Mutating a minibinder against a Thermoproteota bifunctional nuclease family protein

The target is a bifunctional nuclease family protein from a Thermoproteota archaeon.

Target sequence: MSEFVKTRVAGLMALETPLGPSPVVLLEDDKERILLIVIGRAEASSIAVALEGRESEVPLSHDVFLDAMKKFGITLREARIYGIEGQRFLAKLILESSAGTREIEARPSDSIALALRAEVPITVSEDVMEQASFSKSELLGEEGAEEAE

Starting minibinder sequence: NRLRELFERYSRRYDVTIIDDDNDDEIVAEVRGKNRPYIFRVRPLYRSPDFDEEEWLEMVVGVILIFAAKLDR

Every structure here is computed, and each statement about binding is inferred from those models rather than measured.

Step 1. The starting binder receives W to F at position 56 and E to R at position 58, and is predicted to bind better, becoming the current lead. Both sit in its second helix. The smaller ring only grazes target G11 and M13, where tryptophan rested, while R58 keeps the contact with target L140 and adds a salt bridge to E142. Reversing the charge plausibly suits this acidic stretch, though either mutation could be responsible.

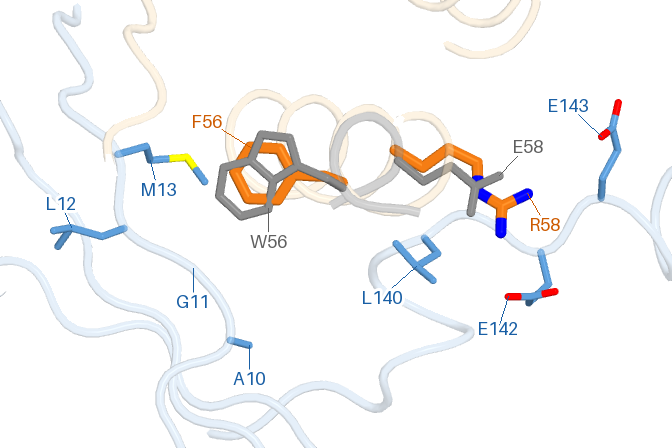
W to F at position 56 and E to R at position 58, with old side chains gray, new ones orange, and target residues, including M13, L140 and E142, blue. Throughout, dashed lines are the polar contacts of just the one model drawn; the text counts only contacts that most of the models share.

Step 2. With Y to F at position 46 and F to L at position 67, the design is predicted to bind worse, and the pair is dropped. F46, on the third strand, preserves the tyrosine's contacts. The likelier cost is in the second helix, where F67 spanned target L15, T17, S22, V24, L36 and V38, and the smaller leucine just reaches L15.

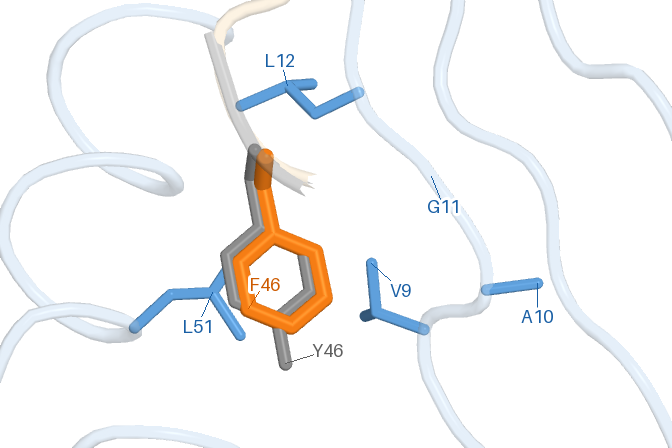
Y to F at position 46, beside target V9, L12 and L51.

Step 3. Combining R to E at position 43, E to Q at position 55 and R to I at position 58 gives worse predicted binding, so the current lead stays. E43 retains the backbone hydrogen bond to target A14, and position 55 remains peripheral. I58 still leans on target L140 but cannot pair with E142, and binder F40 loses target L15. No single cause can be separated out.

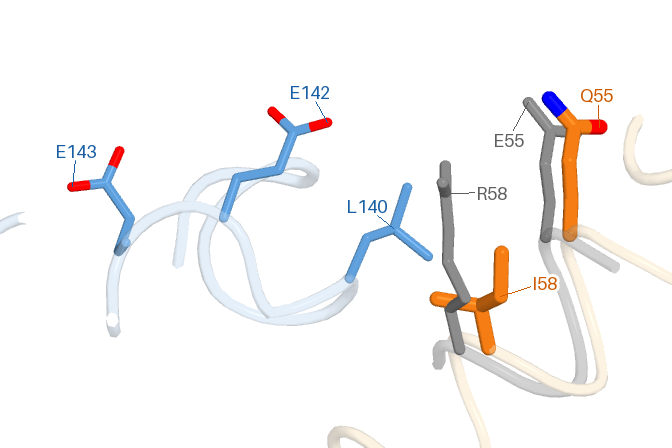
E to Q at position 55 and R to I at position 58, near target L140 and E142.

Step 4. Y to L at position 14 and R to Q at position 58 leave predicted binding about the same and are not kept. Loop position 14 gives up a faint contact with target G141. Q58 holds target L140 without the salt bridge to E142, suggesting that the bridge is dispensable or is offset by new contacts, such as binder L3 and M59 against target L139.

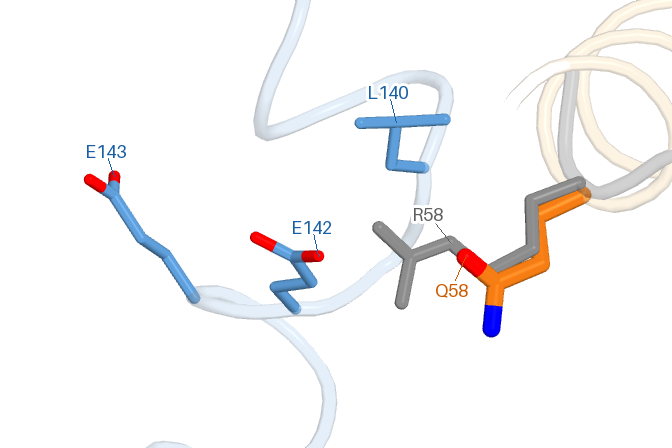
R to Q at position 58, near target L140, E142 and E143.

Step 5. A design with Y to K at position 10 and Y to M at position 46 is predicted to bind worse and is set aside. Position 10, in the first helix, has no stable contact either way. M46 keeps the backbone bond to target L12 but loses V9, so a flexible chain may fill this site less well than a ring.

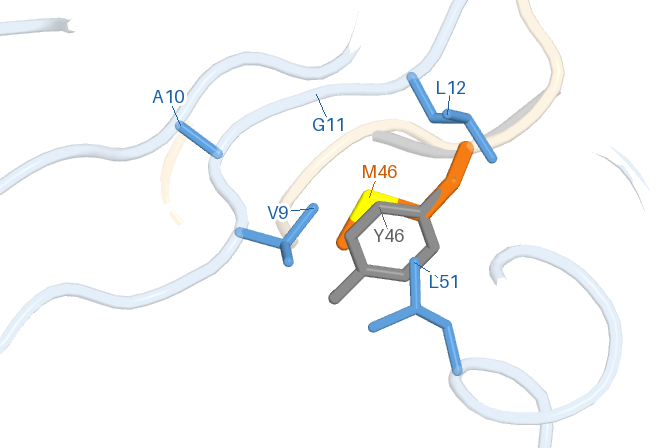
Y to M at position 46, beside target V9, G11 and L51.

Step 6. After R to A at position 58 and M to D at position 59, predicted binding is far worse, and neither is retained. Alanine loses both target L140 and E142. D59 gains a salt bridge to target K136 but puts a carboxylate against hydrophobic L26, probably at a steep cost in desolvation. Binder S48 also loses its backbone bond to target A10.

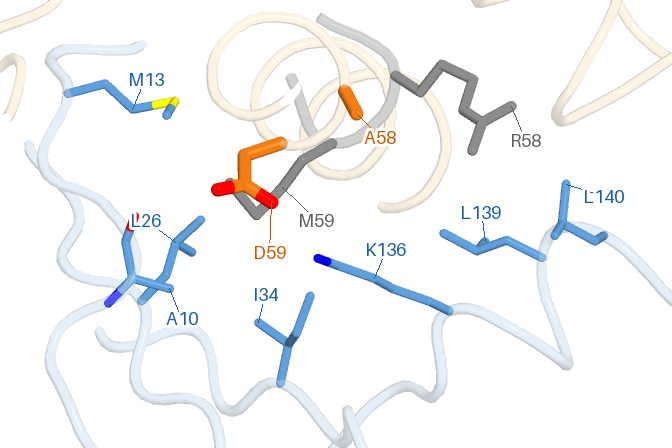
R to A at position 58 and M to D at position 59, with target L26, K136 and L140.

Step 7. N to Q at position 1, E to R at position 8 and R to E at position 9 yield a design predicted to bind better, which becomes the current lead. None of these positions had a lasting target contact. Now Q1 makes a backbone hydrogen bond with target Q131, and binder R8 pairs with target E138, while E9 stays free. Binder R4 also bonds to the backbone of target E130, and F7 meets target L139, suggesting that the gain comes from engaging the first helix.

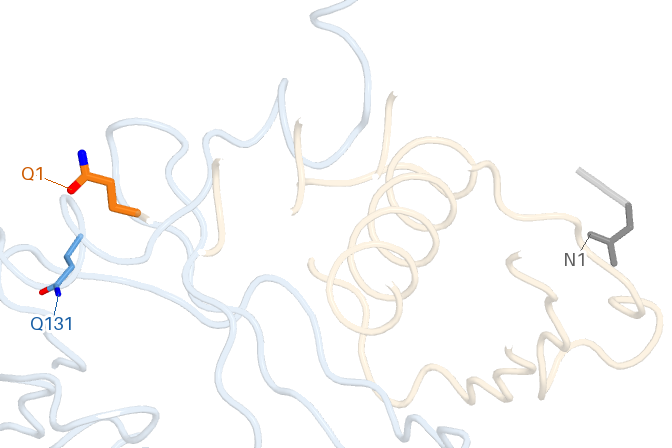
N to Q at position 1, near target Q131, with the old binder superimposed on the new pose.

Step 8. With R to D at position 4 and M to F at position 59, the binder is predicted to bind far worse, and the current lead stands. R4 donated hydrogen bonds to the backbone of target E130 and S133 and lay against F134. Aspartate loses these and brings negative charge near target E138. F59 trades target L26 for I34, K136 and L139, which may also contribute.

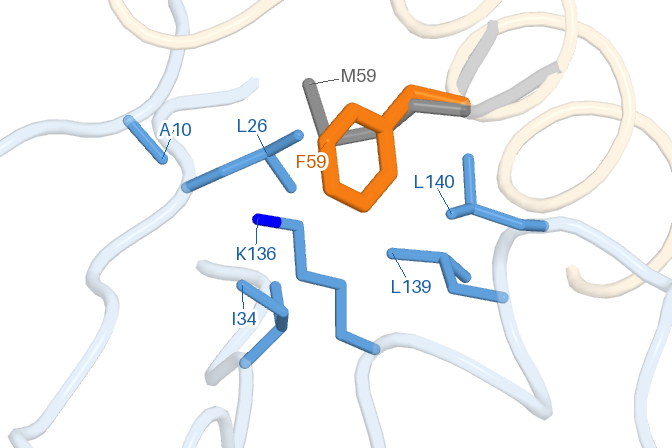
M to F at position 59, among target L26, I34, K136 and L140.

Step 9. E to D at position 55 and R to Y at position 58 make predicted binding far worse and are discarded. Both positions still touch target L140, so local contacts explain little. The losses lie elsewhere: binder Q1, M59 and F67 part from target Q131, L140 and T17, respectively.

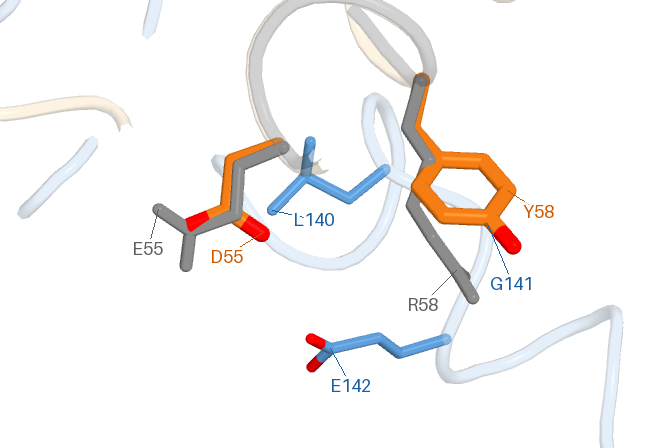
E to D at position 55 and R to Y at position 58, near target L140 and E142.

Step 10. The pair L to F at position 45 and F to A at position 51 is predicted to bind far worse and is not adopted. On the third strand, F45 reaches target A44 but gives up M13. In the following loop, alanine cannot replace the ring that lay against target A10 and K136, and binder S48 loses its backbone bond to A10. The ring may have braced this loop.

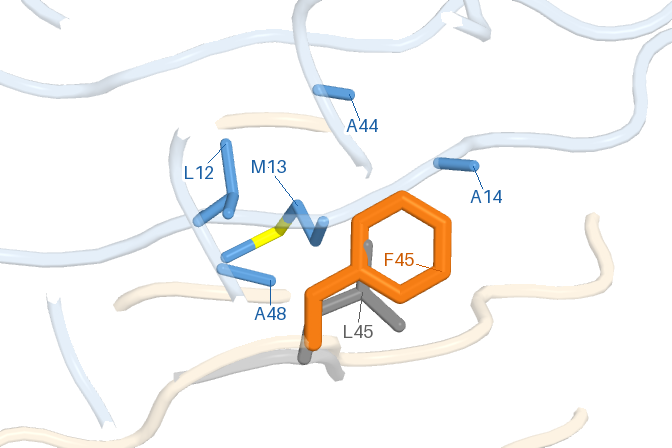
L to F at position 45, beside target L12, M13, A14 and A44.

Step 11. R to M at position 43, I to W at position 64 and L to F at position 71 together give far worse predicted binding, leaving the current lead in place. M43 keeps its backbone bond to target A14 but loses the packing there, W64 merely brushes target L15 as isoleucine did, and F71 holds target P18 without L19. Binder Q1, L3 and R4 also lose contacts, perhaps because the added bulk shifts the pose.

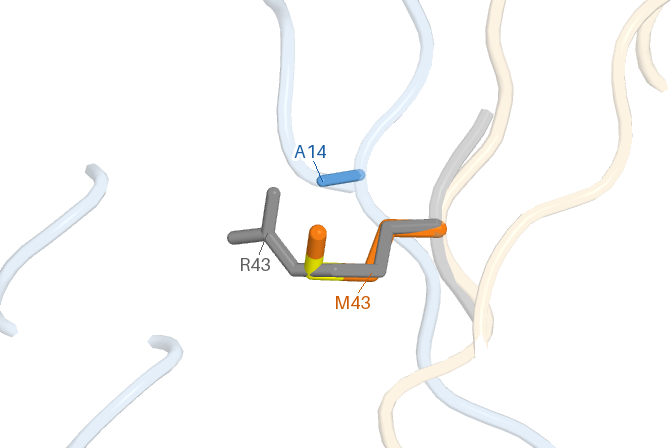
R to M at position 43, opposite target A14.

Step 12. Mutating F to W at position 40 and F to Q at position 67 produces a design predicted to bind worse, which is dropped. On the third strand, W40 exchanges target P18 for L15. Q67 retains only target L15 from the broad patch that phenylalanine covered, and a polar amide is probably a poor match for that largely hydrophobic surface.

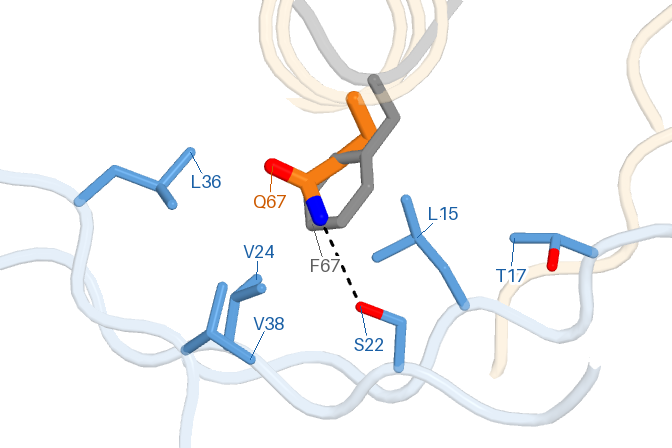
F to Q at position 67, with target L15, V24, L36 and V38.

Step 13. With R to K at position 41 and Y to W at position 46, predicted binding is worse, and the current lead is unchanged. The backbone bonds to target E16 and L12 both survive. Lysine no longer lies against E16, while tryptophan keeps target V9 and L51 and adds packing on L12. The lost arginine contact or the larger ring could be at fault.

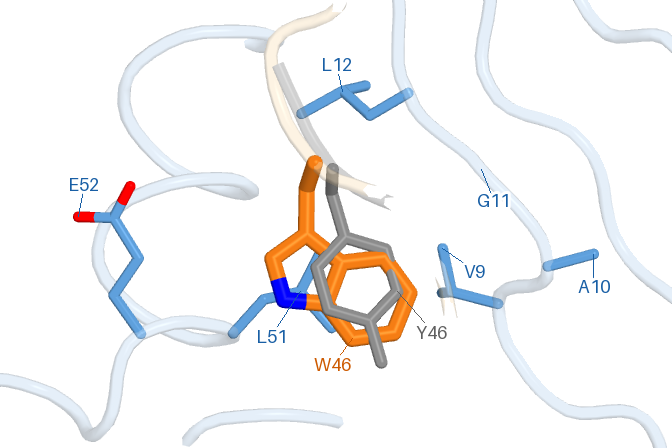
Y to W at position 46, beside target V9, L12 and L51.

Step 14. A binder carrying R to D at position 41, V to L at position 60 and L to G at position 71 is predicted to bind far worse and is rejected. D41 keeps the backbone bond to target E16, but loses the packing and sets one acid opposite another. L60 still meets target M13. Glycine abandons target P18 and L19 and may also loosen the end of the second helix.

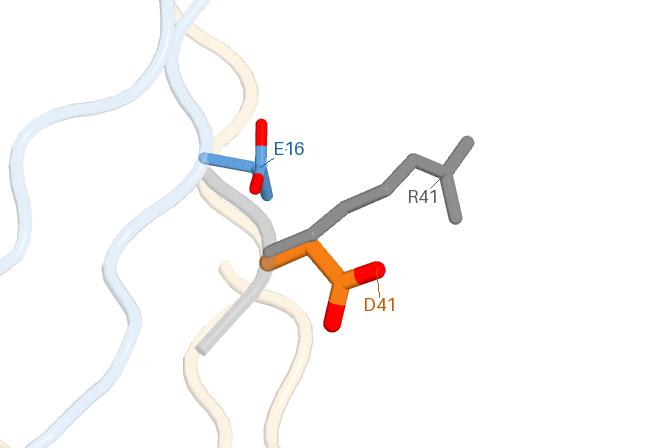
R to D at position 41, opposite target E16.

Step 15. With L to D at position 3 and L to F at position 71, the design is predicted to bind better and takes over as the current lead. D3 only skims target F134, where leucine packed, while F71 covers both target P18 and L19, unlike in step 11. Binder R8 and F56 gain packing on target E138 and M13, respectively. The broader ring may suit the target loop, and aspartate often stabilizes the start of a helix, but their contributions cannot be separated.

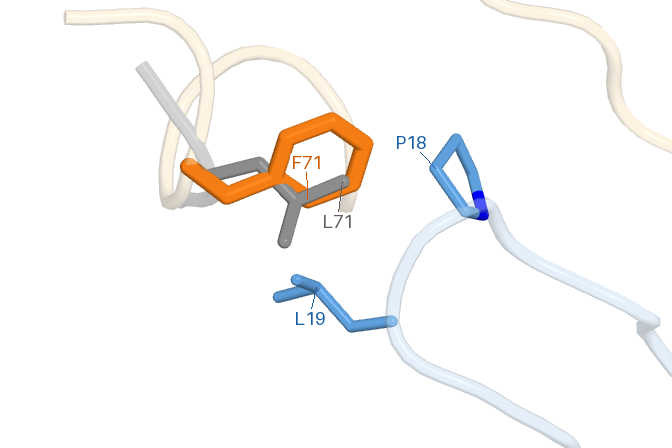
L to F at position 71, beside target P18 and L19.

Step 16. R to P at position 4, Y to D at position 46 and V to I at position 60 lead to far worse predicted binding and are not carried forward. Proline cannot supply arginine's hydrogen bonds to target E130 and S133. D46 loses target V9 and the backbone bond to L12, and I60 loses target M13. With binder S48 also losing its bond to target A10, the strand pairing appears to fray.

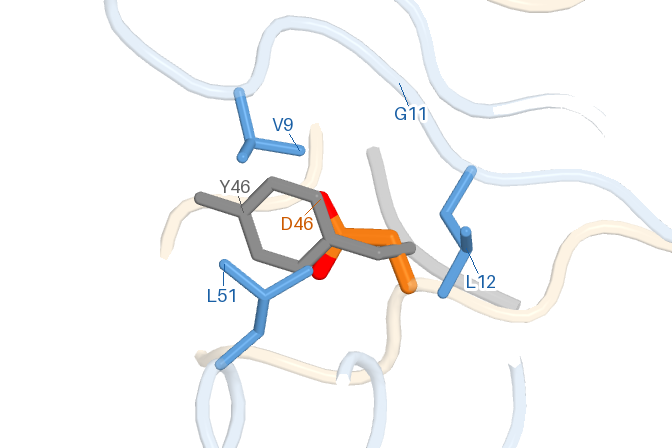
Y to D at position 46, with target V9, L12 and L51.

Step 17. The combination of D to P at position 24 and R to E at position 43 is predicted to bind worse, so the current lead remains. Loop position 24 has no persistent target contact, and E43 keeps the backbone bond to target A14. The contacts do not explain the decline, although glutamate here also accompanied one in step 3.

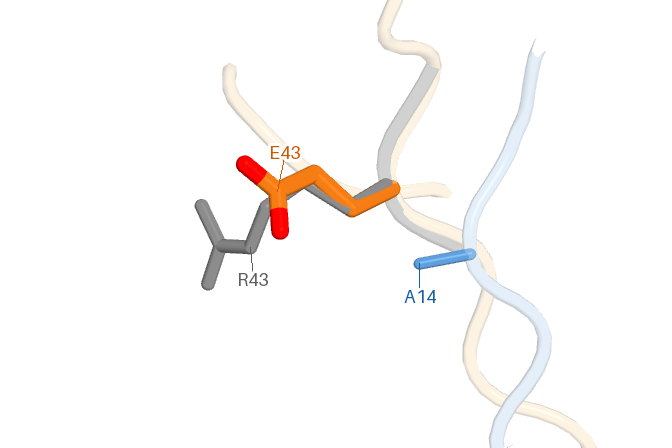
R to E at position 43, opposite target A14.

Step 18. R to L at position 2 and P to T at position 44 worsen predicted binding and are left behind. L2 gains a contact with target L36, while T44, like proline, only grazes target L12 and M13. Binder R8, L45 and V63 lose packing on target E138, M13 and L26, respectively, so the new leucine may draw the first helix into a less favorable position.

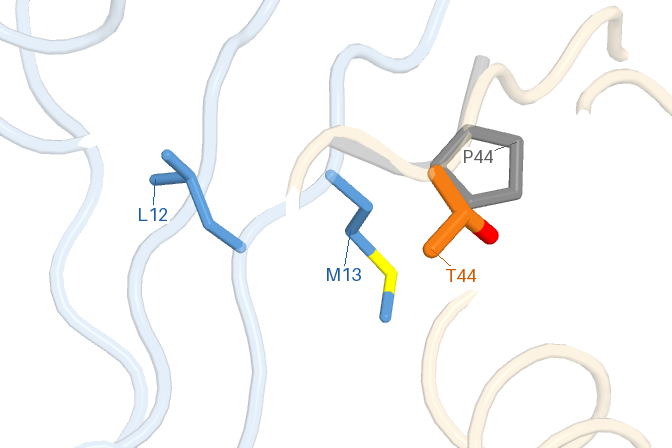
P to T at position 44, near target L12 and M13.

Step 19. With I to L at position 19 and P to T at position 44, the design is predicted to bind about as well as the current lead, which is retained. Binder position 19, on the first strand, stays out of the interface, and T44 remains marginal. Threonine thus seems tolerated, pointing to position 2 as the likelier cause in step 18.

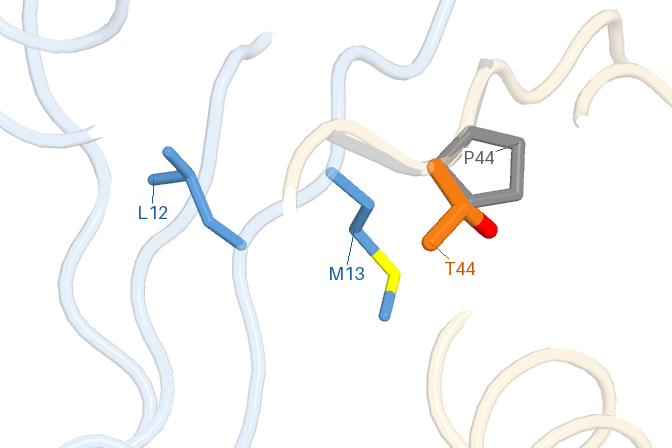
P to T at position 44, alongside target L12 and M13.

The best design overall comes from step 15 and carries the mutations of steps 1, 7 and 15. It is predicted to bind far better than the starting binder, and its interface is modelled with confidence.

Final sequence: QRDRELFREYSRRYDVTIIDDDNDDEIVAEVRGKNRPYIFRVRPLYRSPDFDEEEFLRMVVGVILIFAAKFDR

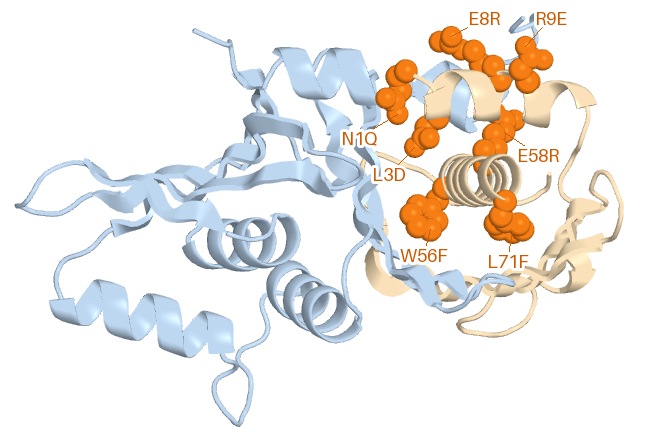
The final complex, with the target pale blue, the binder pale orange, and side chains that differ from the start as orange spheres.

The predictions favor a binder that pairs a strand with the target's own, through backbone bonds from binder positions 41, 43, 45, 46 and 48 to target E16, A14, L12 and A10. Since mutations always came in groups, side-chain preferences are inferences. Along this stretch they point to arginine at 41 and 43, leucine at 45, tyrosine at 46 against target V9 and L51, and phenylalanine at nearby 51.

On the second helix, the models favor a hydrophobic face: methionine at 59 on target L26, valines at 60 and 63 by target M13, phenylalanine at 67 over target L15 and V24, and a large nonpolar residue at 71 on target P18 and L19. Arginines suit the target's acidic C-terminal region, with binder R4 bonding to its backbone, R8 pairing with target E138, and R58 with target E142, though glutamine at 58 seems tolerated.

The predictions disfavor designs with acids at binder positions 4, 41, 43, 46 or 59, or with smaller side chains at 51, 67 or 71. Extra bulk is no general remedy, since designs with new or larger rings at 40, 45, 46, 58, 59 or 64 are all predicted to bind worse.